Mutating a minibinder against an alphaproteobacterial phage tail assembly protein

Target sequence: MSDAAKQKTVSLSVPVTFEGREITEIRITKPKVKDLKRMNAALDGITDRLDQGIVMASALTGYPVEMIEDLDTDDFTALSEVIADFFPKGTASPPGDRSLPKPPTG

Starting binder: EEEIIENEEELEELMNFMQRIYRMYKEFAQDPDFIKELKKIKNGNSVNDKTKKKVIIQAAFFKALWRIYLYIKELVKKKR

The predicted pose of the binder on its target:
Amino acid sequence: MSDAAKQKTVSLSVPVTFEGREITEIRITKPKVKDLKRMNAALDGITDRLDQGIVMASALTGYPVEMIEDLDTDDFTALSEVIADFFPKGTASPPGDRSLPKPPTG
Amino acid sequence: EEEIIENEEELEELMNFMQRIYRMYKEFAQDPDFIKELKKIKNGNSVNDKTKKKVIIQAAFFKALWRIYLYIKELVKKKR
Repeated sequence: MSDAAKQKTVSLSVPVTFEGREITEIRITKPKVKDLKRMNAALDGITDRLDQGIVMASALTGYPVEMIEDLDTDDFTALSEVIADFFPKGTASPPGDRSLPKPPTG
Repeated sequence: EEEIIENEEELEELMNFMQRIYRMYKEFAQDPDFIKELKKIKNGNSVNDKTKKKVIIQAAFFKALWRIYLYIKELVKKKR
């Protein structure tokens, strides 16, 4: 695997201002075990699905929750797709009598 | 060759995370409101823009979440 496969970039359609800086892209590095542990800890007590997505994205990108919360919804969706692309598509199915629900149109 | 689980404490933490992801995904996949809106979108039926964006966001996030689950499962298999 090349080093380029360990880092991906999401260009923001709506820039975010954070700490006096204009952020136009988010760089994401392939998660390490410490990042996975941080994600697990951040999810404790969180039941709202959007809040779950925000805290996990924060843990994976290293950007604060306040910055992730300010993302345009289309940019959050793009970020989620890039995060998924770090991980190979698996063959194991989740519990239930059917395979995973597919994302709509996209 | 990439990441490994270093010790039993990490193994337990990641196994707990797998269980959490599994429960989160099961609740998501069995949510009748989500299933109903997804069917409308797939059939080309009218869905307001805010609801459509919410469905798309959740689908994208839970796709990532399940892939993280499978990745952790492989790390756990290598340690055990």

All structures and binding effects described here are computed, and none has been measured.

1. The first round changes binder Glu10 to Lys, Phe28 to Leu and Phe61 to His, and scores far below the starting design, our initial reference. Reversing the charge at position 10 removes a salt bridge to target Lys37, and His61 loses target Met56, while Leu28 still meets target Arg49. Either loss could contribute.

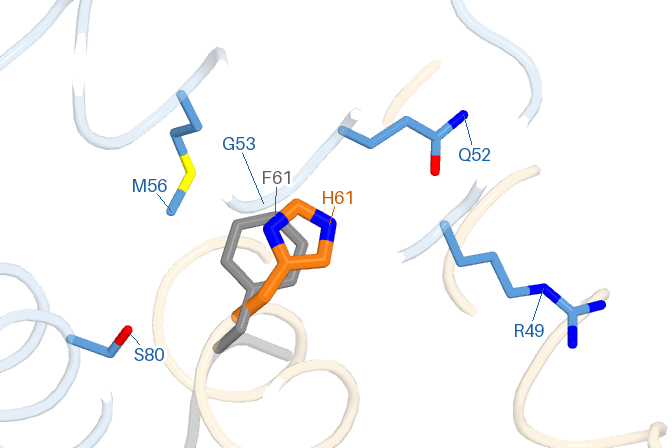
Phe61 to His near target Gln52, Gly53 and Met56, with the old side chain gray, the new one orange and target residues blue. Only one of the repeated predictions is pictured each time, with dashes for its possible hydrogen bonds; the text counts only contacts that most of the models share.

2. Phe17 to Asp, Tyr25 to Arg and Val55 to Leu are predicted to be strongly deleterious, leaving no reliable binding pose. Phe17 lies against target Leu36, Met39, Asn40 and Leu43, a mostly nonpolar patch where burying a carboxylate is probably costly. Tyr25, also replaced, rests on target Pro94 and Leu100.

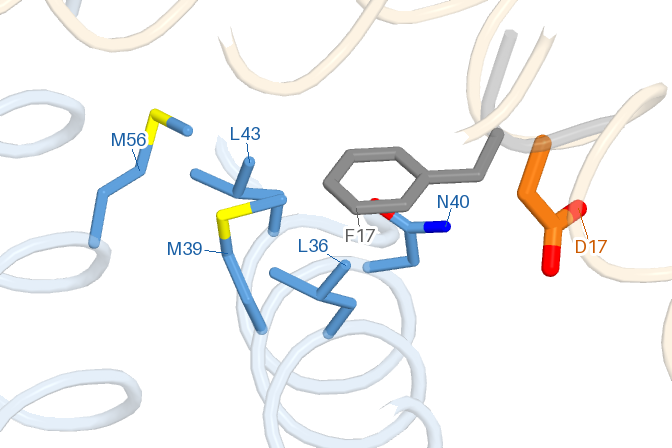
Phe17 to Asp beside target Leu36, Met39, Asn40 and Leu43.

3. With Glu2 to Tyr, Phe62 to Leu and Leu70 to Phe, the design ranks lower. Position 2 has no stable contact either way, and position 70 keeps target Gly90. Position 62 trades target Arg49 for Leu100, so losing an aromatic face against the arginine is a plausible cause.

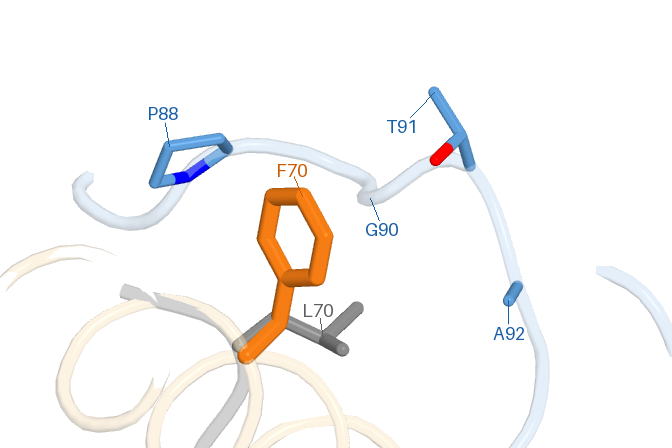
Leu70 to Phe near target Pro88, Gly90 and Ala92.

4. Lys53 to Arg, made alone, scores above the reference and is carried forward. The lysine only grazes target Thr73, whereas the arginine hydrogen bonds to it and to the target backbone at Glu69 and Leu71. A guanidinium group spreads its donors over a broad plane, which probably suits these neighboring acceptors.

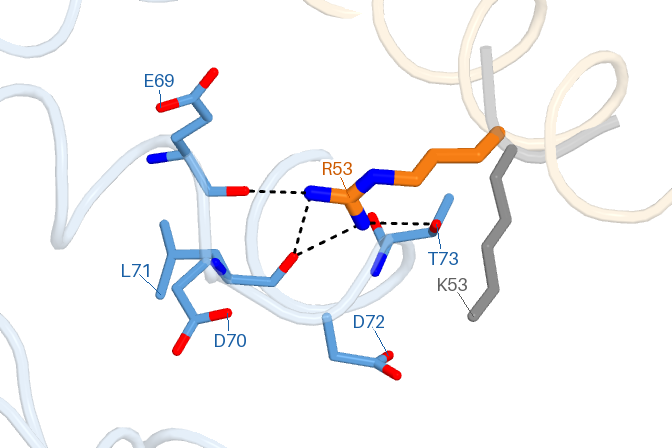
Lys53 to Arg near target Glu69, Leu71 and Thr73, with the old binder overlaid on the new pose.

5. Arg20 to Glu, Arg53 to Lys and Leu65 to Phe together rank lower than the new reference. The reversion gives up the hydrogen bonds just gained, and Glu20 loses target Asn40, Leu43 and the Asp44 salt bridge. Phe65 keeps target Met56 and adds Leu43 and Gln52, evidently without compensating.

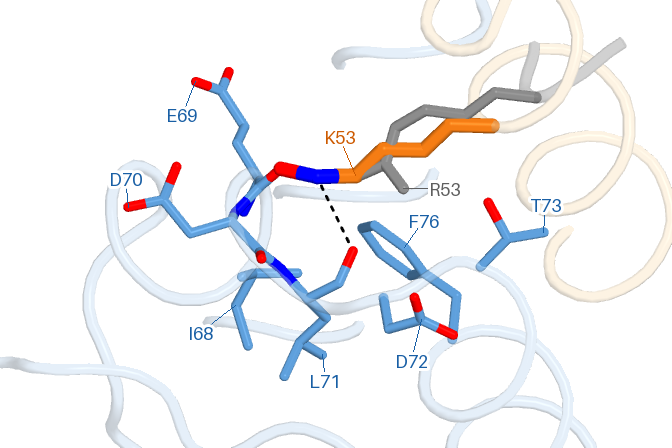
Arg53 to Lys beside target Glu69, Leu71 and Thr73.

6. Next come Glu10 to Met, Arg20 to Gln and Leu75 to Ile, which score far below the reference. Met10 touches target Val33 but cannot form the salt bridge to Lys37, and Gln20 only brushes the arginine's partners. Removing both ion pairs at once may explain the drop.

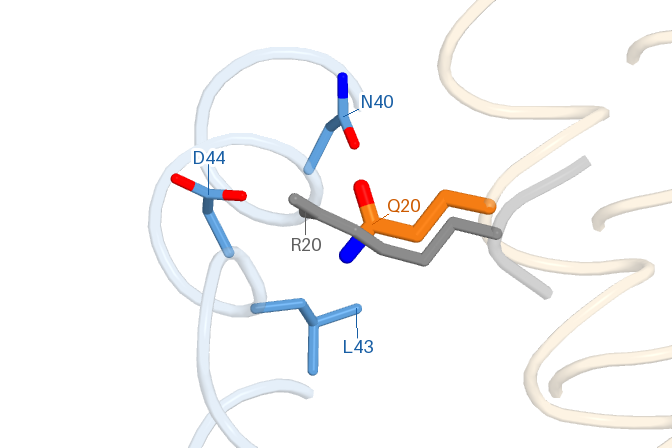
Arg20 to Gln facing target Asn40, Leu43 and Asp44.

7. The combination of Glu3 to Phe, Tyr22 to Met and Ile57 to Thr ranks much lower. Phe3 spreads over target Pro31, Lys32 and Val33, but the hydrogen bond to the Val33 backbone disappears. Met22 keeps target Pro95, while the smaller, more polar Thr57 loses target Leu50. Nearby, binder Arg53 lets go of the target backbone, possibly adding to the cost.

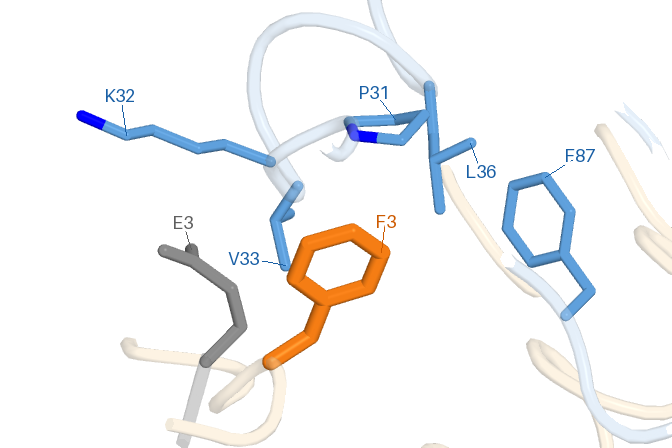
Glu3 to Phe near target Pro31, Lys32 and Val33.

8. Changing Glu3 to Tyr, Tyr25 to Leu and Tyr71 to Asn is predicted to be deleterious. Tyr3 lacks the hydrogen bond to target Val33, Leu25 leaves target Pro94, Pro95 and Leu100, and Asn71 keeps target Phe87 but no longer reaches Leu36. A short amide seems a poor substitute for a ring between hydrophobic residues, though its effect is not isolated.

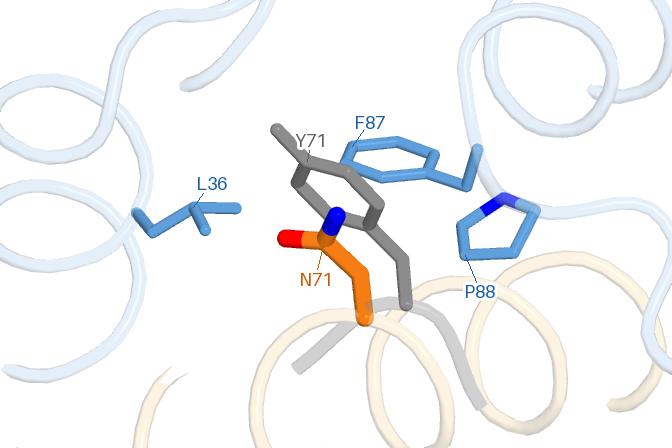
Tyr71 to Asn among target Leu36, Phe87 and Pro88.

9. Arg20 to Asp, Phe61 to Ser and Leu75 to Phe are predicted to be roughly neutral, so the reference stays. Asp20 loses all the arginine's contacts, Ser61 loses target Met56 and Ala57, and Phe75 settles against target Val33. The contacts do not explain why so much loss is tolerated, but neither Arg20 nor Phe61 appears indispensable.

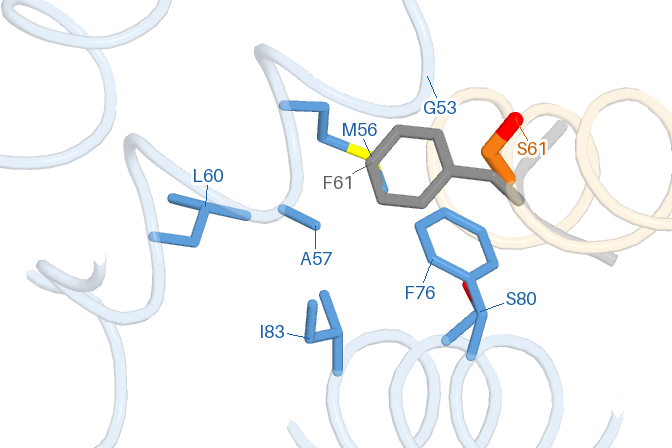
Phe61 to Ser near target Gly53, Met56, Ala57 and Phe76.

10. A design carrying Tyr22 to Ile, Ala29 to Met and Leu38 to Gln scores below the reference. All three face the target's proline-rich tail, where Ile22 loses Pro95, Gln38 loses Pro101, and Met29 gains firmer contact with Pro95 and Leu100. Binder Arg53 also exchanges its bonds to the target backbone for a salt bridge with Asp74, so the cause is unclear.

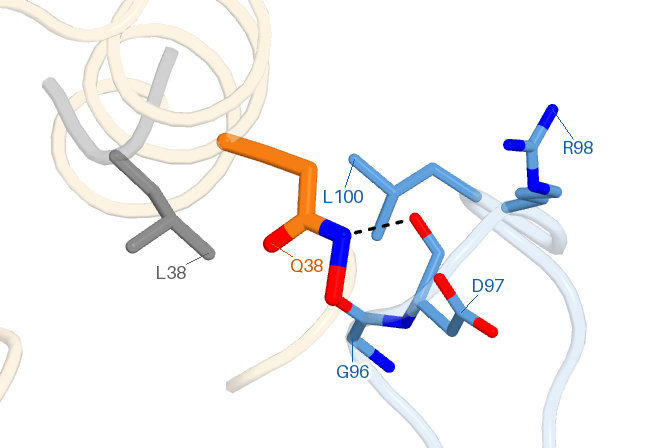
Leu38 to Gln near target Asp97 and Leu100, with the old binder overlaid on the new pose.

11. Phe28 to Val, Ala64 to Gln and Ile72 to Pro rank far lower, and the binder cannot be placed with confidence. Proline probably disrupts the binder's third helix where Ile72 meets target Leu36. Glutamine may also crowd the spot Ala64 fills against target Ile83 and Ala84, and valine offers target Arg49 less surface than Phe28 does.

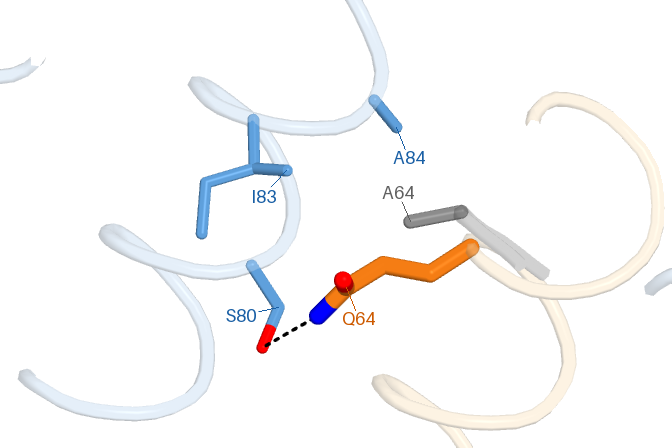
Ala64 to Gln beside target Ser80, Ile83 and Ala84.

12. On its own, Leu14 to Met scores about level with the reference and is not kept. The flexible methionine lies against target Leu36 and Lys37, which leucine only skims. Closer contact here brings no evident gain in predicted binding.

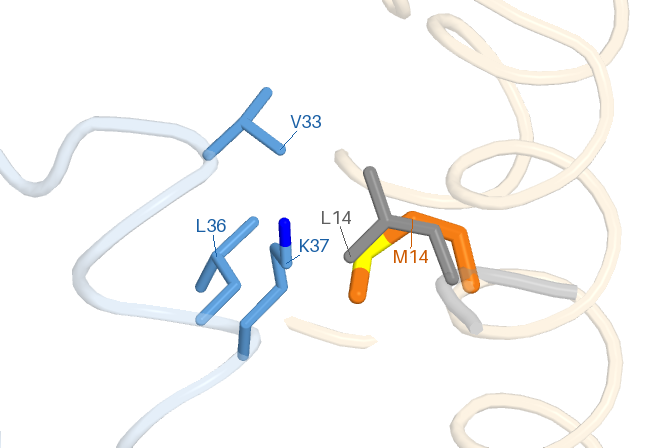
Leu14 to Met near target Val33, Leu36 and Lys37.

13. The single mutation Phe62 to Asn is predicted to be deleterious. The ring's contact with target Arg49 vanishes, as does the hydrogen bond from binder Gln58 to that arginine. This supports the reading of round 3: the ring probably helps hold Arg49 in place, perhaps through a cation–pi interaction.

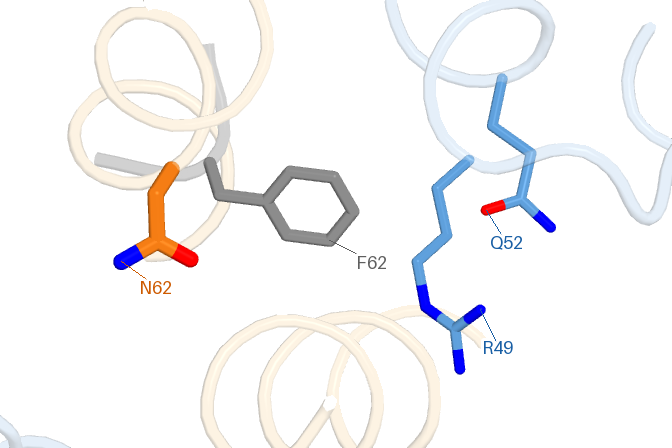
Phe62 to Asn beside target Arg49 and Gln52.

14. With Tyr71 to Ile, Ile72 to Ser and Leu75 to Val, the design scores far below the reference and yields no trustworthy pose. Tyr71 and Ile72 both cover target Leu36, and Tyr71 also meets target Phe87. Shrinking all three side chains likely strips away that hydrophobic cover.

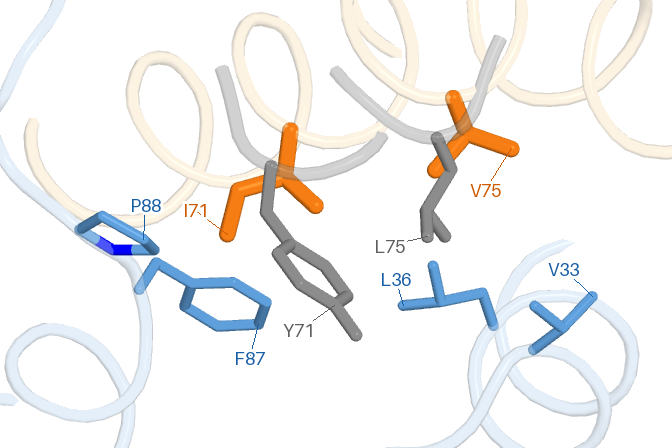
Tyr71 to Ile and Leu75 to Val near target Val33, Leu36 and Phe87.

15. Leu38 to Asp, Ile41 to Val and Gln58 to Met rank lower. Asp38 retains target Pro101, but Val41 loses target Pro104. Met58 still touches target Arg49 without the amide's hydrogen bond, and binder Arg53 loses its hydrogen bonds too. These polar losses may account for the result.

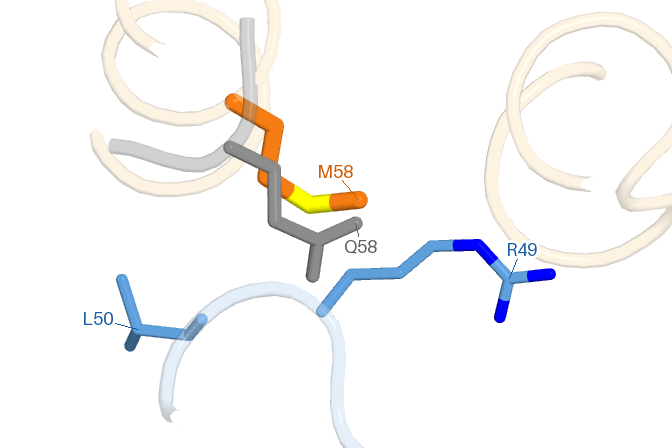
Gln58 to Met beside target Arg49 and Leu50.

16. Glu13 to Ser, Phe17 to Leu and Phe61 to Ile are predicted to be beneficial, and all enter the reference. Leu17 preserves the packing on target Leu36 and Met39, and both it and Ser13 make backbone hydrogen bonds to target Asn40. Ile61 keeps target Gly53 and Phe76 while trading Met56 and Ala57 for Leu50. Binder Glu9 takes over the pairing with target Lys37 from Glu10 and Glu13, and binder Arg53 loses its bonds to the target backbone. Smaller side chains may let the helices seat better, but no single mutation can be credited.

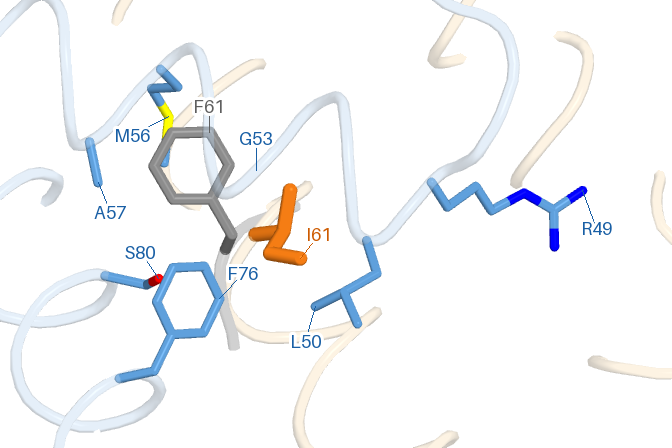
Phe61 to Ile among target Leu50, Gly53, Met56 and Phe76.

17. Ile21 to Leu, Gln58 to Leu and Ile68 to Ala score below this updated reference, and the pose shifts. Ala68 keeps target Phe87 but falls short of Met39 and Met56, probably leaving a cavity. Leu58 cannot hydrogen bond to target Arg49, while position 21 makes only marginal contact either way.

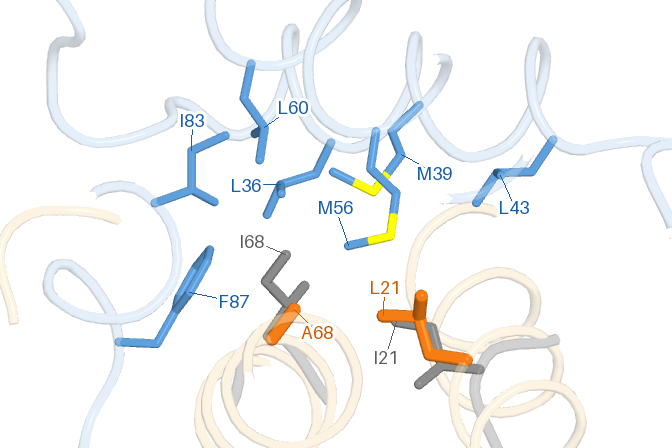
Ile68 to Ala and Ile21 to Leu near target Met39, Leu43, Met56 and Phe87.

18. Combining Glu10 to Val, Leu38 to Asn and Phe62 to Lys ranks much lower. Val10 makes only glancing contact with target Val33 and Lys37, and binder Glu9 loses its salt bridge. Lys62 abandons target Arg49, plausibly through charge repulsion. Position 38 has no stable contact before or after.

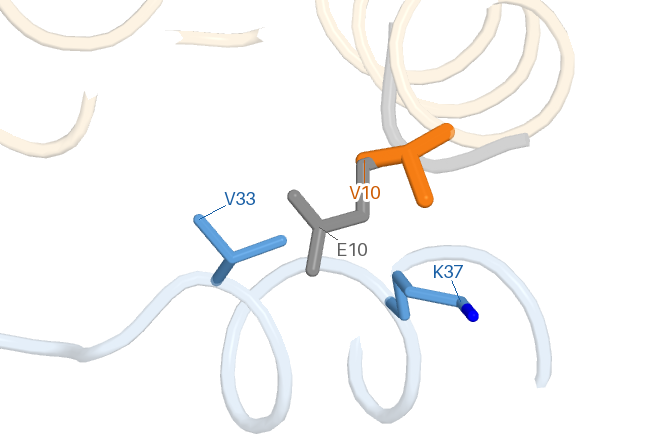
Glu10 to Val beside target Val33 and Lys37.

The best design overall comes from round 16 and carries Glu13 to Ser, Phe17 to Leu, Lys53 to Arg and Phe61 to Ile. It ranks higher than the start, and its interface is predicted with confidence.

Final binder: EEEIIENEEELESLMNLMQRIYRMYKEFAQDPDFIKELKKIKNGNSVNDKTKRKVIIQAAIFKALWRIYLYIKELVKKKR

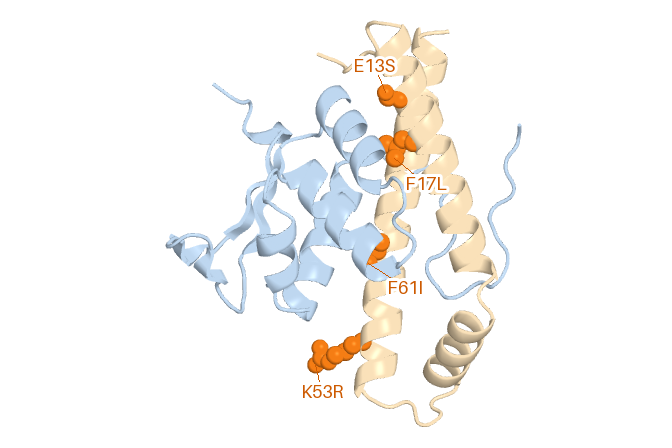
The whole final complex, with the target pale blue, the binder pale orange and side chains that differ from the start as orange spheres.

The predictions favor a hydrophobic face on the binder's first and third helices. Binder Leu17, Ile68, Tyr71 and Ile72 cover target Leu36, Met39, Met56 and Phe87, while binder Ile57 and Ile61 meet target Phe76. Aliphatic side chains suffice at 17 and 61, but position 62 appears to need its ring against target Arg49, with Gln58 supplying a hydrogen bond.

Around that face, they favor an acidic residue at binder position 9 or 10 to pair with target Lys37, and arginine at 53, the only isolated gain, which finally pairs with target Asp74. Binder Arg20 seems more negotiable than its contacts suggest. Judging mostly from combined mutations, the things to avoid are charge at 17 or 62, bulk at 64, proline in the third helix, and smaller side chains at 68, 71 and 72.